The target was pyridoxamine 5'-phosphate oxidase from Amycolatopsis.

Target sequence: MVDDVGFGLLLDRQQCLALLRTASLGRVIYTHRAMPAVRPVRFTVVDDAVVFAVPPGSPLYAGARDAVVAFEADEFAADLGAGWYVSLLGRATESAAVDLGELPCPCPPPAGASHRFLRVPAETISGHRIACHAE

Starting nanobody, numbered sequentially along the chain: QVQLQESGGGLVQAGGSLRLSCAASGSGINVLKMGWYRQAPGKQRELVAHSILEILTKYADSVKGRFTISRDNAKNTVYLQMNSLKPEDTAVYYCNAKVERGREPAKDYWGQGTQVTVSS

Predicted starting complex, target first:
Amino acid sequence: MVDDVGFGLLLDRQQCLALLRTASLGRVIYTHRAMPAVRPVRFTVVDDAVVFAVPPGSPLYAGARDAVVAFEADEFAADLGAGWYVSLLGRATESAAVDLGELPCPCPPPAGASHRFLRVPAETISGHRIACHAE
Amino acid sequence: QVQLQESGGGLVQAGGSLRLSCAASGSGINVLKMGWYRQAPGKQRELVAHSILEILTKYADSVKGRFTISRDNAKNTVYLQMNSLKPEDTAVYYCNAKVERGREPAKDYWGQGTQVTVSS
């Protein structure tokens, strides 16, 4: 089934959640001074929710805590002929720290001693895959 | 208790071919992503190819058209067919898998690496 953007195939809820589990970086869309703001965040999936690290005292923490936010993650091939994107909407609340895991680089992950964590349940979730080079 | 078993590396002349394989094993595992990275001496480890679920196959620009990744999901095994090999493909090749066990968050696992050497 071709989606509303002409090239994507709709993903069901479980496919969206499975794809989120393959990724480690997303972005949060939140409200700052009555304006939309976007911030990339390291994240993981726990119990059908996105959990991401934020610096304490940051505009992201202040603007997202106890508010409805959007979250998006994606991955695409370099030629953009294949990929996926998933977005969700939910109320962000404070979460216990989680292990975000290692990256392929030697960068240390955010830890509970230096970051707060917010949790967004996948209350409204949707996604598409791009299959322009169908095989 | 997740283990990755690599095989298929070796020495080959330029223009030749090799096929790498990597099998993931463990009780109650669900393999979300499998693929290959490589690291040449003095360089950073770089992505070669990933197979993510059955939705995305991604290649490094330098190998596209020459390398083909494939998966056998029943065996939790990924293959890398490397054709038209060049001396610059010489590196240690690492299998990578993102695997979830039960209700635990998915975690990356790495193989021990296999040497591929392409002589001119």
């Amino acid at each position: 089934m071709v989606d509303d953007v002409g090239f994507g195939l709709l993903l069901d809820r479980q496919q969206c959640l499975a794809l989120l589990r393959t990724a480690s970086l997303g972005r949060v869309i939140y409200t700052h001074r009555a304006m939309p703001a976007v911030r990339p965040v390291r994240f993981t999936v726990v119990d059908d929710a996105v959990v991401f690290a934020v610096p304490p005292g940051s505009p992201l923490y202040a603007g997202a805590r106890d508010a409805v936010v959007a979250f998006e993650a994606d991955e695409f091939a370099a030629d953009l002929g294949a990929g996926w994107y998933v977005s969700l909407l939910g109320r962000a609340t404070e979460s216990a720290a989680v292990d975000l895991g290692e990256l392929p680089c030697p960068c240390p992950p955010p830890a509970g001693a230096s970051h707060r964590f917010l949790r967004v349940p996948a209350e409204t979730i949707s996604g598409h895959r791009i299959a322009c080079h169908a095989e | 208790q997740v283990q990755l078993q690599e095989s298929g590396g070796g020495l080959v002349q330029a223009g030749g071919s090799l096929r790498l394989s990597c099998a993931a094993s463990g009780s109650g595992i669900n393999v979300l992503k499998m693929g290959w990275y490589r690291q040449a001496p003095g360089k950073q480890r770089e992505l070669v190819a990933h197979s993510i679920l059955e939705i995305l196959t991604k290649y490094a620009d330098s190998v596209k058209g020459r390398f083909t990744i494939s998966r056998d999901n029943a065996k939790n095994t990924v293959y890398l067919q490397m054709n038209s090999l060049k001396p610059e493909d010489t590196a240690v090749y690492y299998c990578n898998a993102k695997v979830e066990r039960g209700r635990e968050p998915a975690k990356d696992y790495w193989g021990q690496g296999t040497q591929v050497t392409v002589s001119s």

All structures and binding outcomes described here were computed, and none was measured experimentally.

## Step 1: L56F and V99I

The nanobody's Leu56, in CDR2, lay against target residues Glu75, Ala77, Ala82 and Trp84, while Val99, in CDR3, had no persistent contact. With L56F and V99I, the design was predicted to bind much more tightly and became the current lead.

Phe56 retained Glu75, Ala82 and Trp84 and exchanged Ala77 for Phe76 and Gly83. Elsewhere, the binder's Lys33 lost its hydrogen bond to the target's Thr22 backbone. Since Ile99 also made no lasting contact, the likelier source of the gain was a broad ring covering this partly aromatic patch, although the mutations were not tested separately.

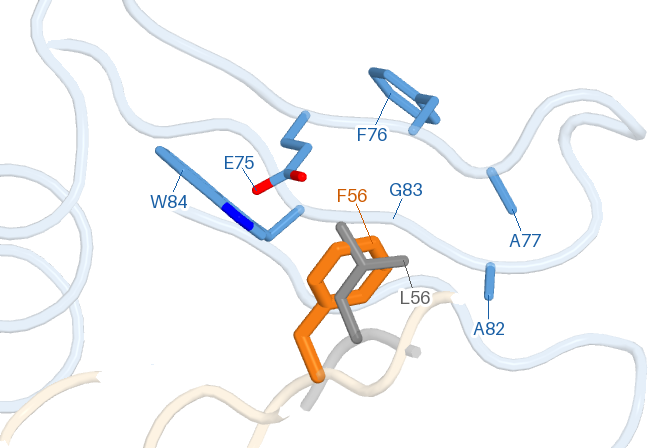
L56F near target Glu75, Phe76 and Trp84, with the old side chain in gray, the new in orange and target residues in blue. The close-ups each come from a single predicted structure, whose polar contacts are dashed; only those that persist from model to model count as bonds in the text.

## Step 2: H50R, I52F and F56K

In CDR2, His50 hydrogen-bonded to the target's Glu75, Ile52 touched Leu19 and Thr22, and Phe56 covered the Trp84 patch. The combination of H50R, I52F and F56K underperformed in silico.

The binder shifted: Arg50 formed a salt bridge with Glu75, Phe52 moved onto Glu75 and Phe76, and Lys56 only grazed Ala82. Its Ile55 also lost the target's Gln15, Leu19 and Arg129. New ionic contacts apparently did not repay the disturbed packing.

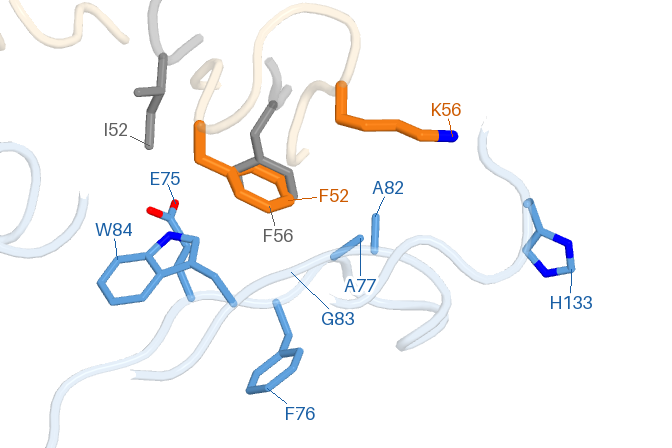
F56K and I52F near target Glu75, Phe76 and Trp84, with the old binder overlaid on the new pose.

## Step 3: H50R and K98Y

H50R again replaced the histidine bonded to the target's Glu75, and K98Y replaced a CDR3 lysine that brushed Arg21. Predicted affinity was far lower.

Arg50 paired with Glu75 and Tyr98 rested on Thr22, while the binder's Ile52 lost the target's Leu19. The larger side chains may have unsettled the fit, but the contacts did not explain a loss this large.

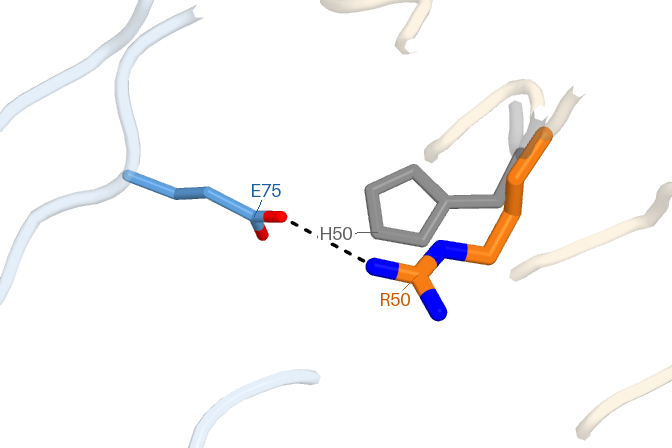
H50R beside target Glu75.

## Step 4: F56R

F56R alone exchanged the ring that lay over the target's Glu75, Phe76, Ala82, Gly83 and Trp84. The variant was predicted to bind much more weakly.

No reliable binding arrangement emerged. Although Glu75 offered a possible ionic partner, a flexible, charged arginine probably could not replace the nonpolar face of phenylalanine.

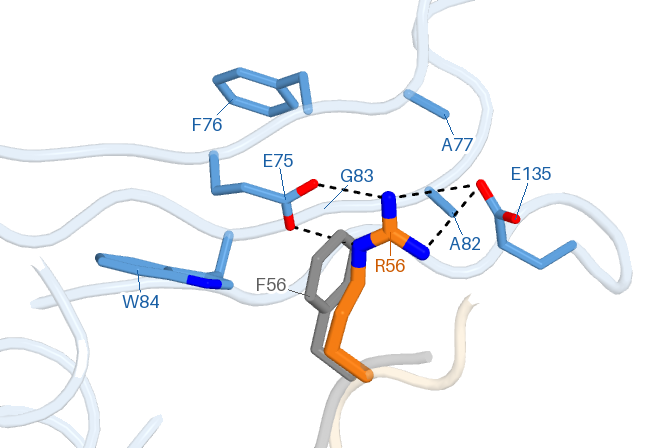
F56R with target residues including Glu75, Phe76 and Trp84.

## Step 5: E100L

Glu100, in CDR3, formed a salt bridge with the target's Arg21. E100L was predicted to be helpful and was carried into the current lead.

Leu100 lay against the same arginine, and the binder's Arg103 regained a salt bridge with the target's Asp47 seen in the starting design. Charged groups pay to shed water on pairing, so an uncharged side chain may have met Arg21 at lower cost.

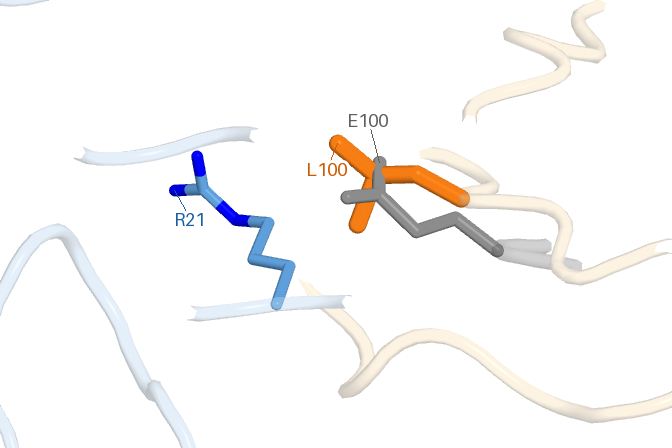
E100L beside target Arg21.

## Step 6: K33R, E54D and R101I

Lys33, in CDR1, touched the target's Thr22, whereas Glu54 in CDR2 and Arg101 in CDR3 had no stable contacts. Together, K33R, E54D and R101I outperformed the current lead in silico, and all were kept.

Arg33 hydrogen-bonded to the Thr22 backbone, and the binder's Lys98 also settled against Thr22. Asp54 and Ile101 remained without steady partners. Arginine's reach and hydrogen-bond donors offered a plausible explanation, but its contribution was not isolated.

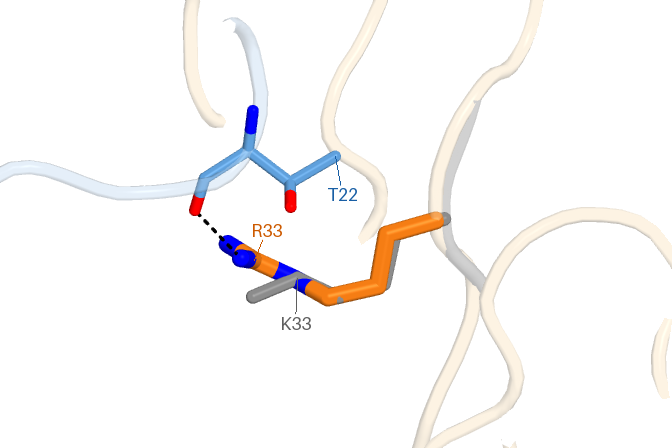
K33R beside target Thr22.

## Step 7: L32I and L100E

Leu32, in CDR1, contacted the target's Arg21 and Thr22, and Leu100 also met Arg21. With L32I and the reversion L100E, predicted affinity was much lower.

Ile32 kept both partners and added Ala18, and Glu100 restored its salt bridge, but the binder's Phe56 lost the target's Phe76. The glutamate probably undid the gain of step 5, and isoleucine's branching near the backbone may have added to the cost.

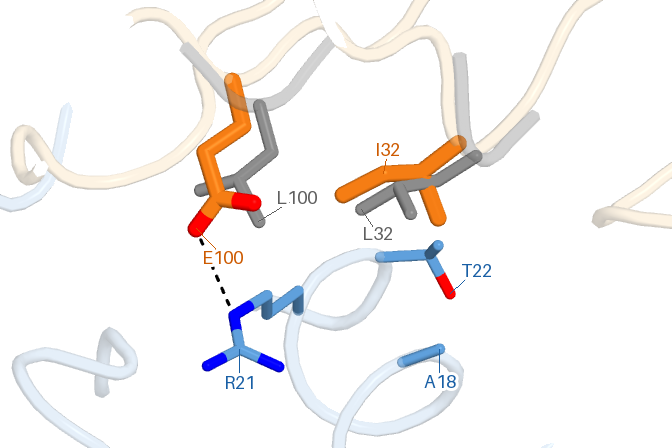
L32I and L100E near target Ala18, Arg21 and Thr22.

## Step 8: I55D and K98Y

Ile55, in CDR2, nestled among the target's Leu11, Gln15, Leu19 and Arg129, with a backbone hydrogen bond to Arg129, while Lys98 touched Thr22. The pair I55D and K98Y was predicted to be very harmful.

In a displaced pose, Asp55 formed a salt bridge with Arg129 and touched Ala131, and Tyr98 met Ala18 and Thr22, hydrogen-bonding to the Ala18 backbone. The binder's Leu32 lost Arg21 and Thr22, and Arg33 lost its hydrogen bond. A carboxylate was probably ill suited to the leucine-lined site, though Tyr98 may have shared responsibility.

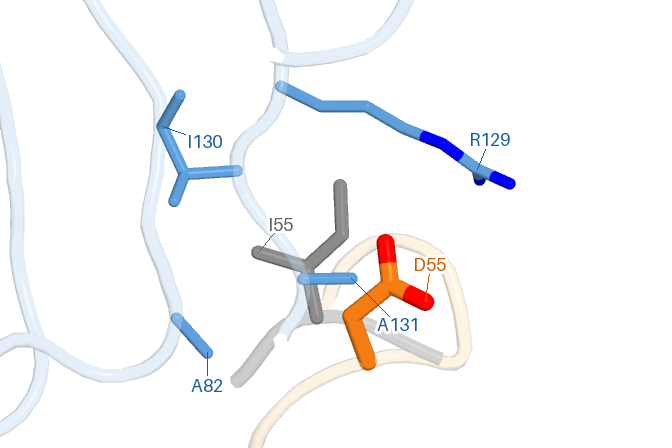
I55D near target Arg129 and Ala131, with the old binder overlaid on the new pose.

## Step 9: H50R

H50R was now tested alone, replacing the histidine that hydrogen-bonded to the target's Glu75. This design was predicted to bind more weakly than the current lead.

Arg50 made the salt bridge, with no contact changes elsewhere. The compact histidine may simply have fitted better, particularly as the binder's Lys58 already paired with Glu75. The larger loss in step 3 hinted at a further cost from K98Y, although that step began from an earlier lead.

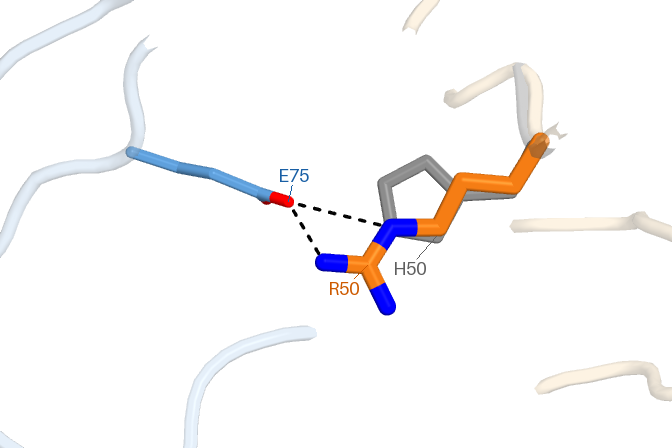
H50R beside target Glu75.

## Step 10: L32F

L32F put an aromatic ring in place of the leucine resting on the target's Arg21 and Thr22. It underperformed in silico.

Phe32 touched Ala18 and Arg21 but gave up Thr22. The binder's Pro105 reached the target's Thr44, while Ile55 lost Leu11 and Phe56 lost Phe76. As with isoleucine in step 7, a different shape here seemed to loosen the packing of CDR2.

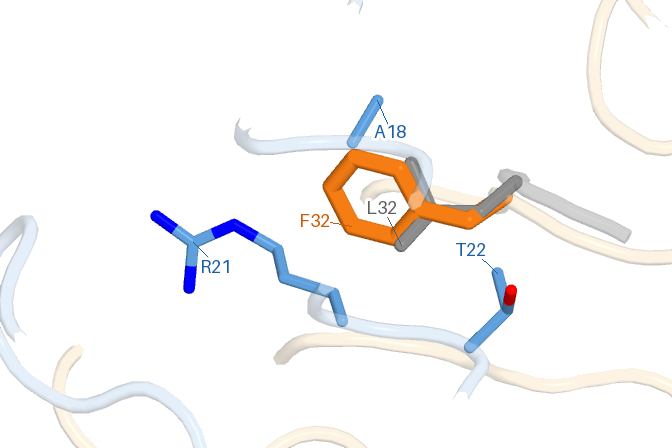
L32F near target Ala18, Arg21 and Thr22.

## Step 11: I52T and L100E

Ile52 spanned the target's Leu19 and Thr22, and Leu100 lay along Arg21. Predicted affinity was lower after I52T and L100E.

The smaller, polar Thr52 retained only Thr22, although the neighboring Leu53 picked up the target's Ala18 and Leu19. Glu100 again paired with Arg21. Because glutamate had already proved less favorable in the predictions, the effect of threonine itself remained uncertain.

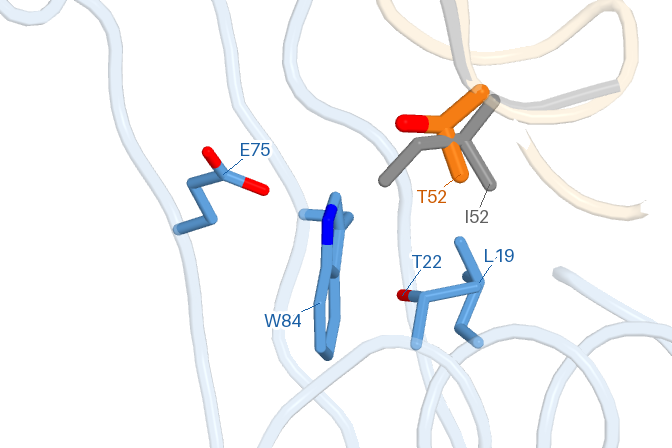
I52T with target Leu19, Thr22, Glu75 and Trp84.

## Step 12: L53F and L100F

Leu53, in CDR2, made only glancing contact with the target's Ala18, while Leu100 met Arg21. Changing both, as L53F and L100F, was predicted to be harmful.

Each ring kept essentially the contact of the leucine it replaced. The binder's Leu32, Arg103 and Pro105 gained contacts with the target's Ala18, Asp47 and Thr44, respectively. These changes did not account for the decline, and the added bulk found no new partner of its own.

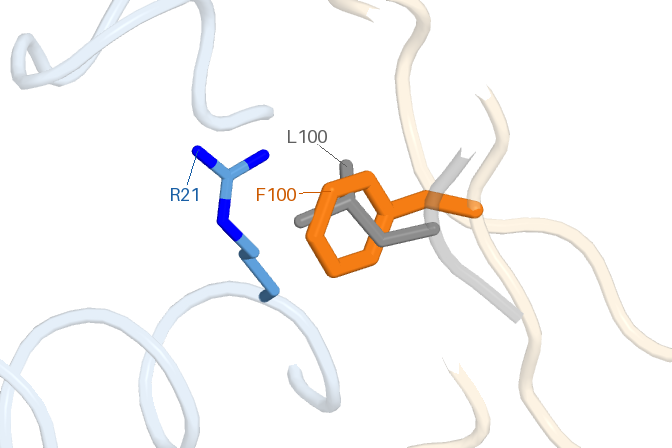
L100F beside target Arg21.

## Step 13: L100Q

L100Q placed a neutral, polar side chain where leucine touched the target's Arg21. The mutation was predicted to be harmless, with essentially no change, and the current lead was retained.

Gln100 lay against Arg21 much as leucine had. Since glutamine resembles glutamate in size but lacks its charge, the gain in step 5 probably came more from removing the carboxylate than from adding hydrophobicity.

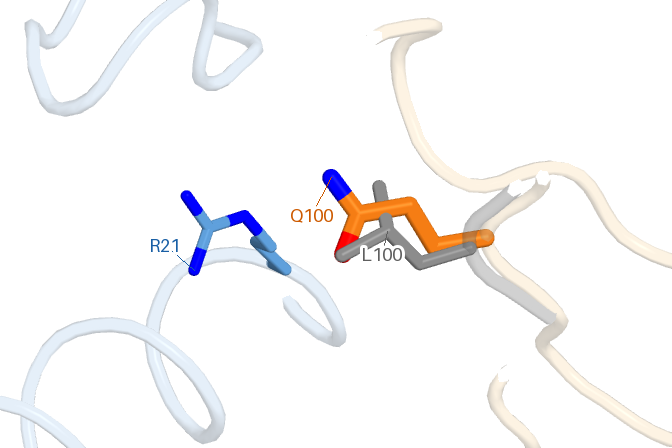
L100Q beside target Arg21.

## Step 14: I52W, L53W and D54Y

I52W, L53W and D54Y altered consecutive CDR2 residues: Ile52 on the target's Leu19 and Thr22, Leu53 at the edge of Ala18, and Asp54 with no regular partner. The design underperformed severely in silico.

Its placement on the target was too uncertain to assign contacts. So many large aromatics may have crowded the target helix or distorted the loop, but no single mutation could be blamed.

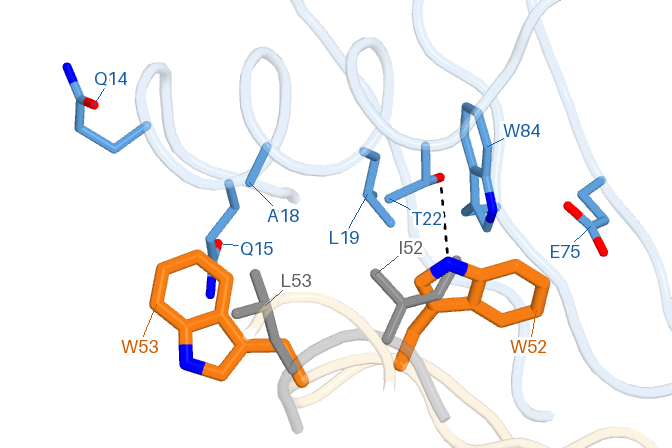
I52W and L53W with target residues including Ala18, Leu19 and Thr22.

## Step 15: I52Y and F56L

I52Y enlarged the residue touching the target's Leu19 and Thr22, while F56L returned the residue on the Trp84 patch to leucine. Together they were predicted to bind far more weakly.

Again, no dependable pose was found. Leucine had supported a defined interface in the starting design, so the reversion probably surrendered the earlier gain while tyrosine added crowding at position 52.

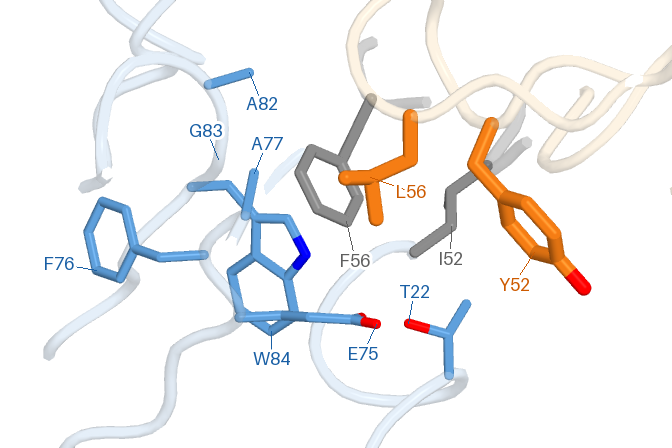
F56L and I52Y with target residues including Thr22, Phe76 and Trp84.

## Step 16: F56N

F56N put a small amide in place of the ring covering the target's Glu75, Phe76, Ala82, Gly83 and Trp84. Predicted affinity was sharply lower.

Asn56 held only Trp84. The binder's His50 also lost its hydrogen bond to Glu75, and Ile55 lost the target's Leu11, suggesting that the ring had helped seat its CDR2 neighbors.

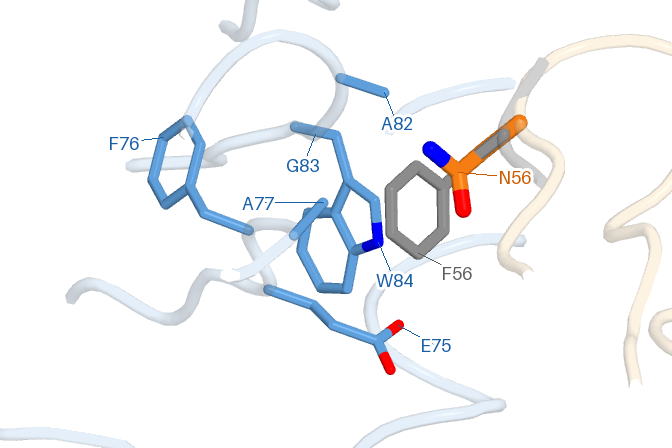
F56N near target Glu75, Phe76 and Trp84.

## The resulting design

The best design was that of step 6, carrying K33R, E54D, L56F, V99I, E100L and R101I. It had a confidently modelled interface and was predicted to bind much more tightly than the starting nanobody.

Final sequence: QVQLQESGGGLVQAGGSLRLSCAASGSGINVLRMGWYRQAPGKQRELVAHSILDIFTKYADSVKGRFTISRDNAKNTVYLQMNSLKPEDTAVYYCNAKILIGREPAKDYWGQGTQVTVSS

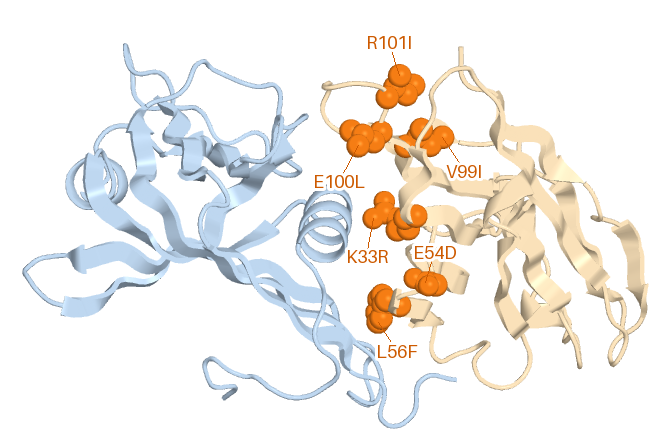
The whole final complex, with the target in pale blue, the binder in pale orange and side chains that differ from the start as orange spheres.

The predictions favored an interface centered on CDR2, with Phe56 over the target's Phe76 and Trp84, Ile55 among Leu11, Leu19 and Arg129, and Ile52 on Leu19 and Thr22. Evidence was strongest for phenylalanine at position 56, as the isoleucines were changed only in combinations. Against the target's Arg21 and Thr22, the favored binder residues were Leu32 and a medium-sized, uncharged residue at 100, either leucine or glutamine, supported by Arg33 and Lys98. His50 was preferred as a hydrogen-bond partner for Glu75. Binder residues Lys58, Lys64 and Arg103 formed salt bridges with the target's Glu75, Asp79 and Asp47, but were never varied.

The predictions argued against polar or charged side chains at 56, phenylalanine at 32 and, less directly, aspartate at 55 or aromatics at 52, 53 and 98. They also disfavored arginine at 50 and glutamate at 100, even though each formed a salt bridge. On this surface, they generally favored a close fit of shape over an additional charge pair.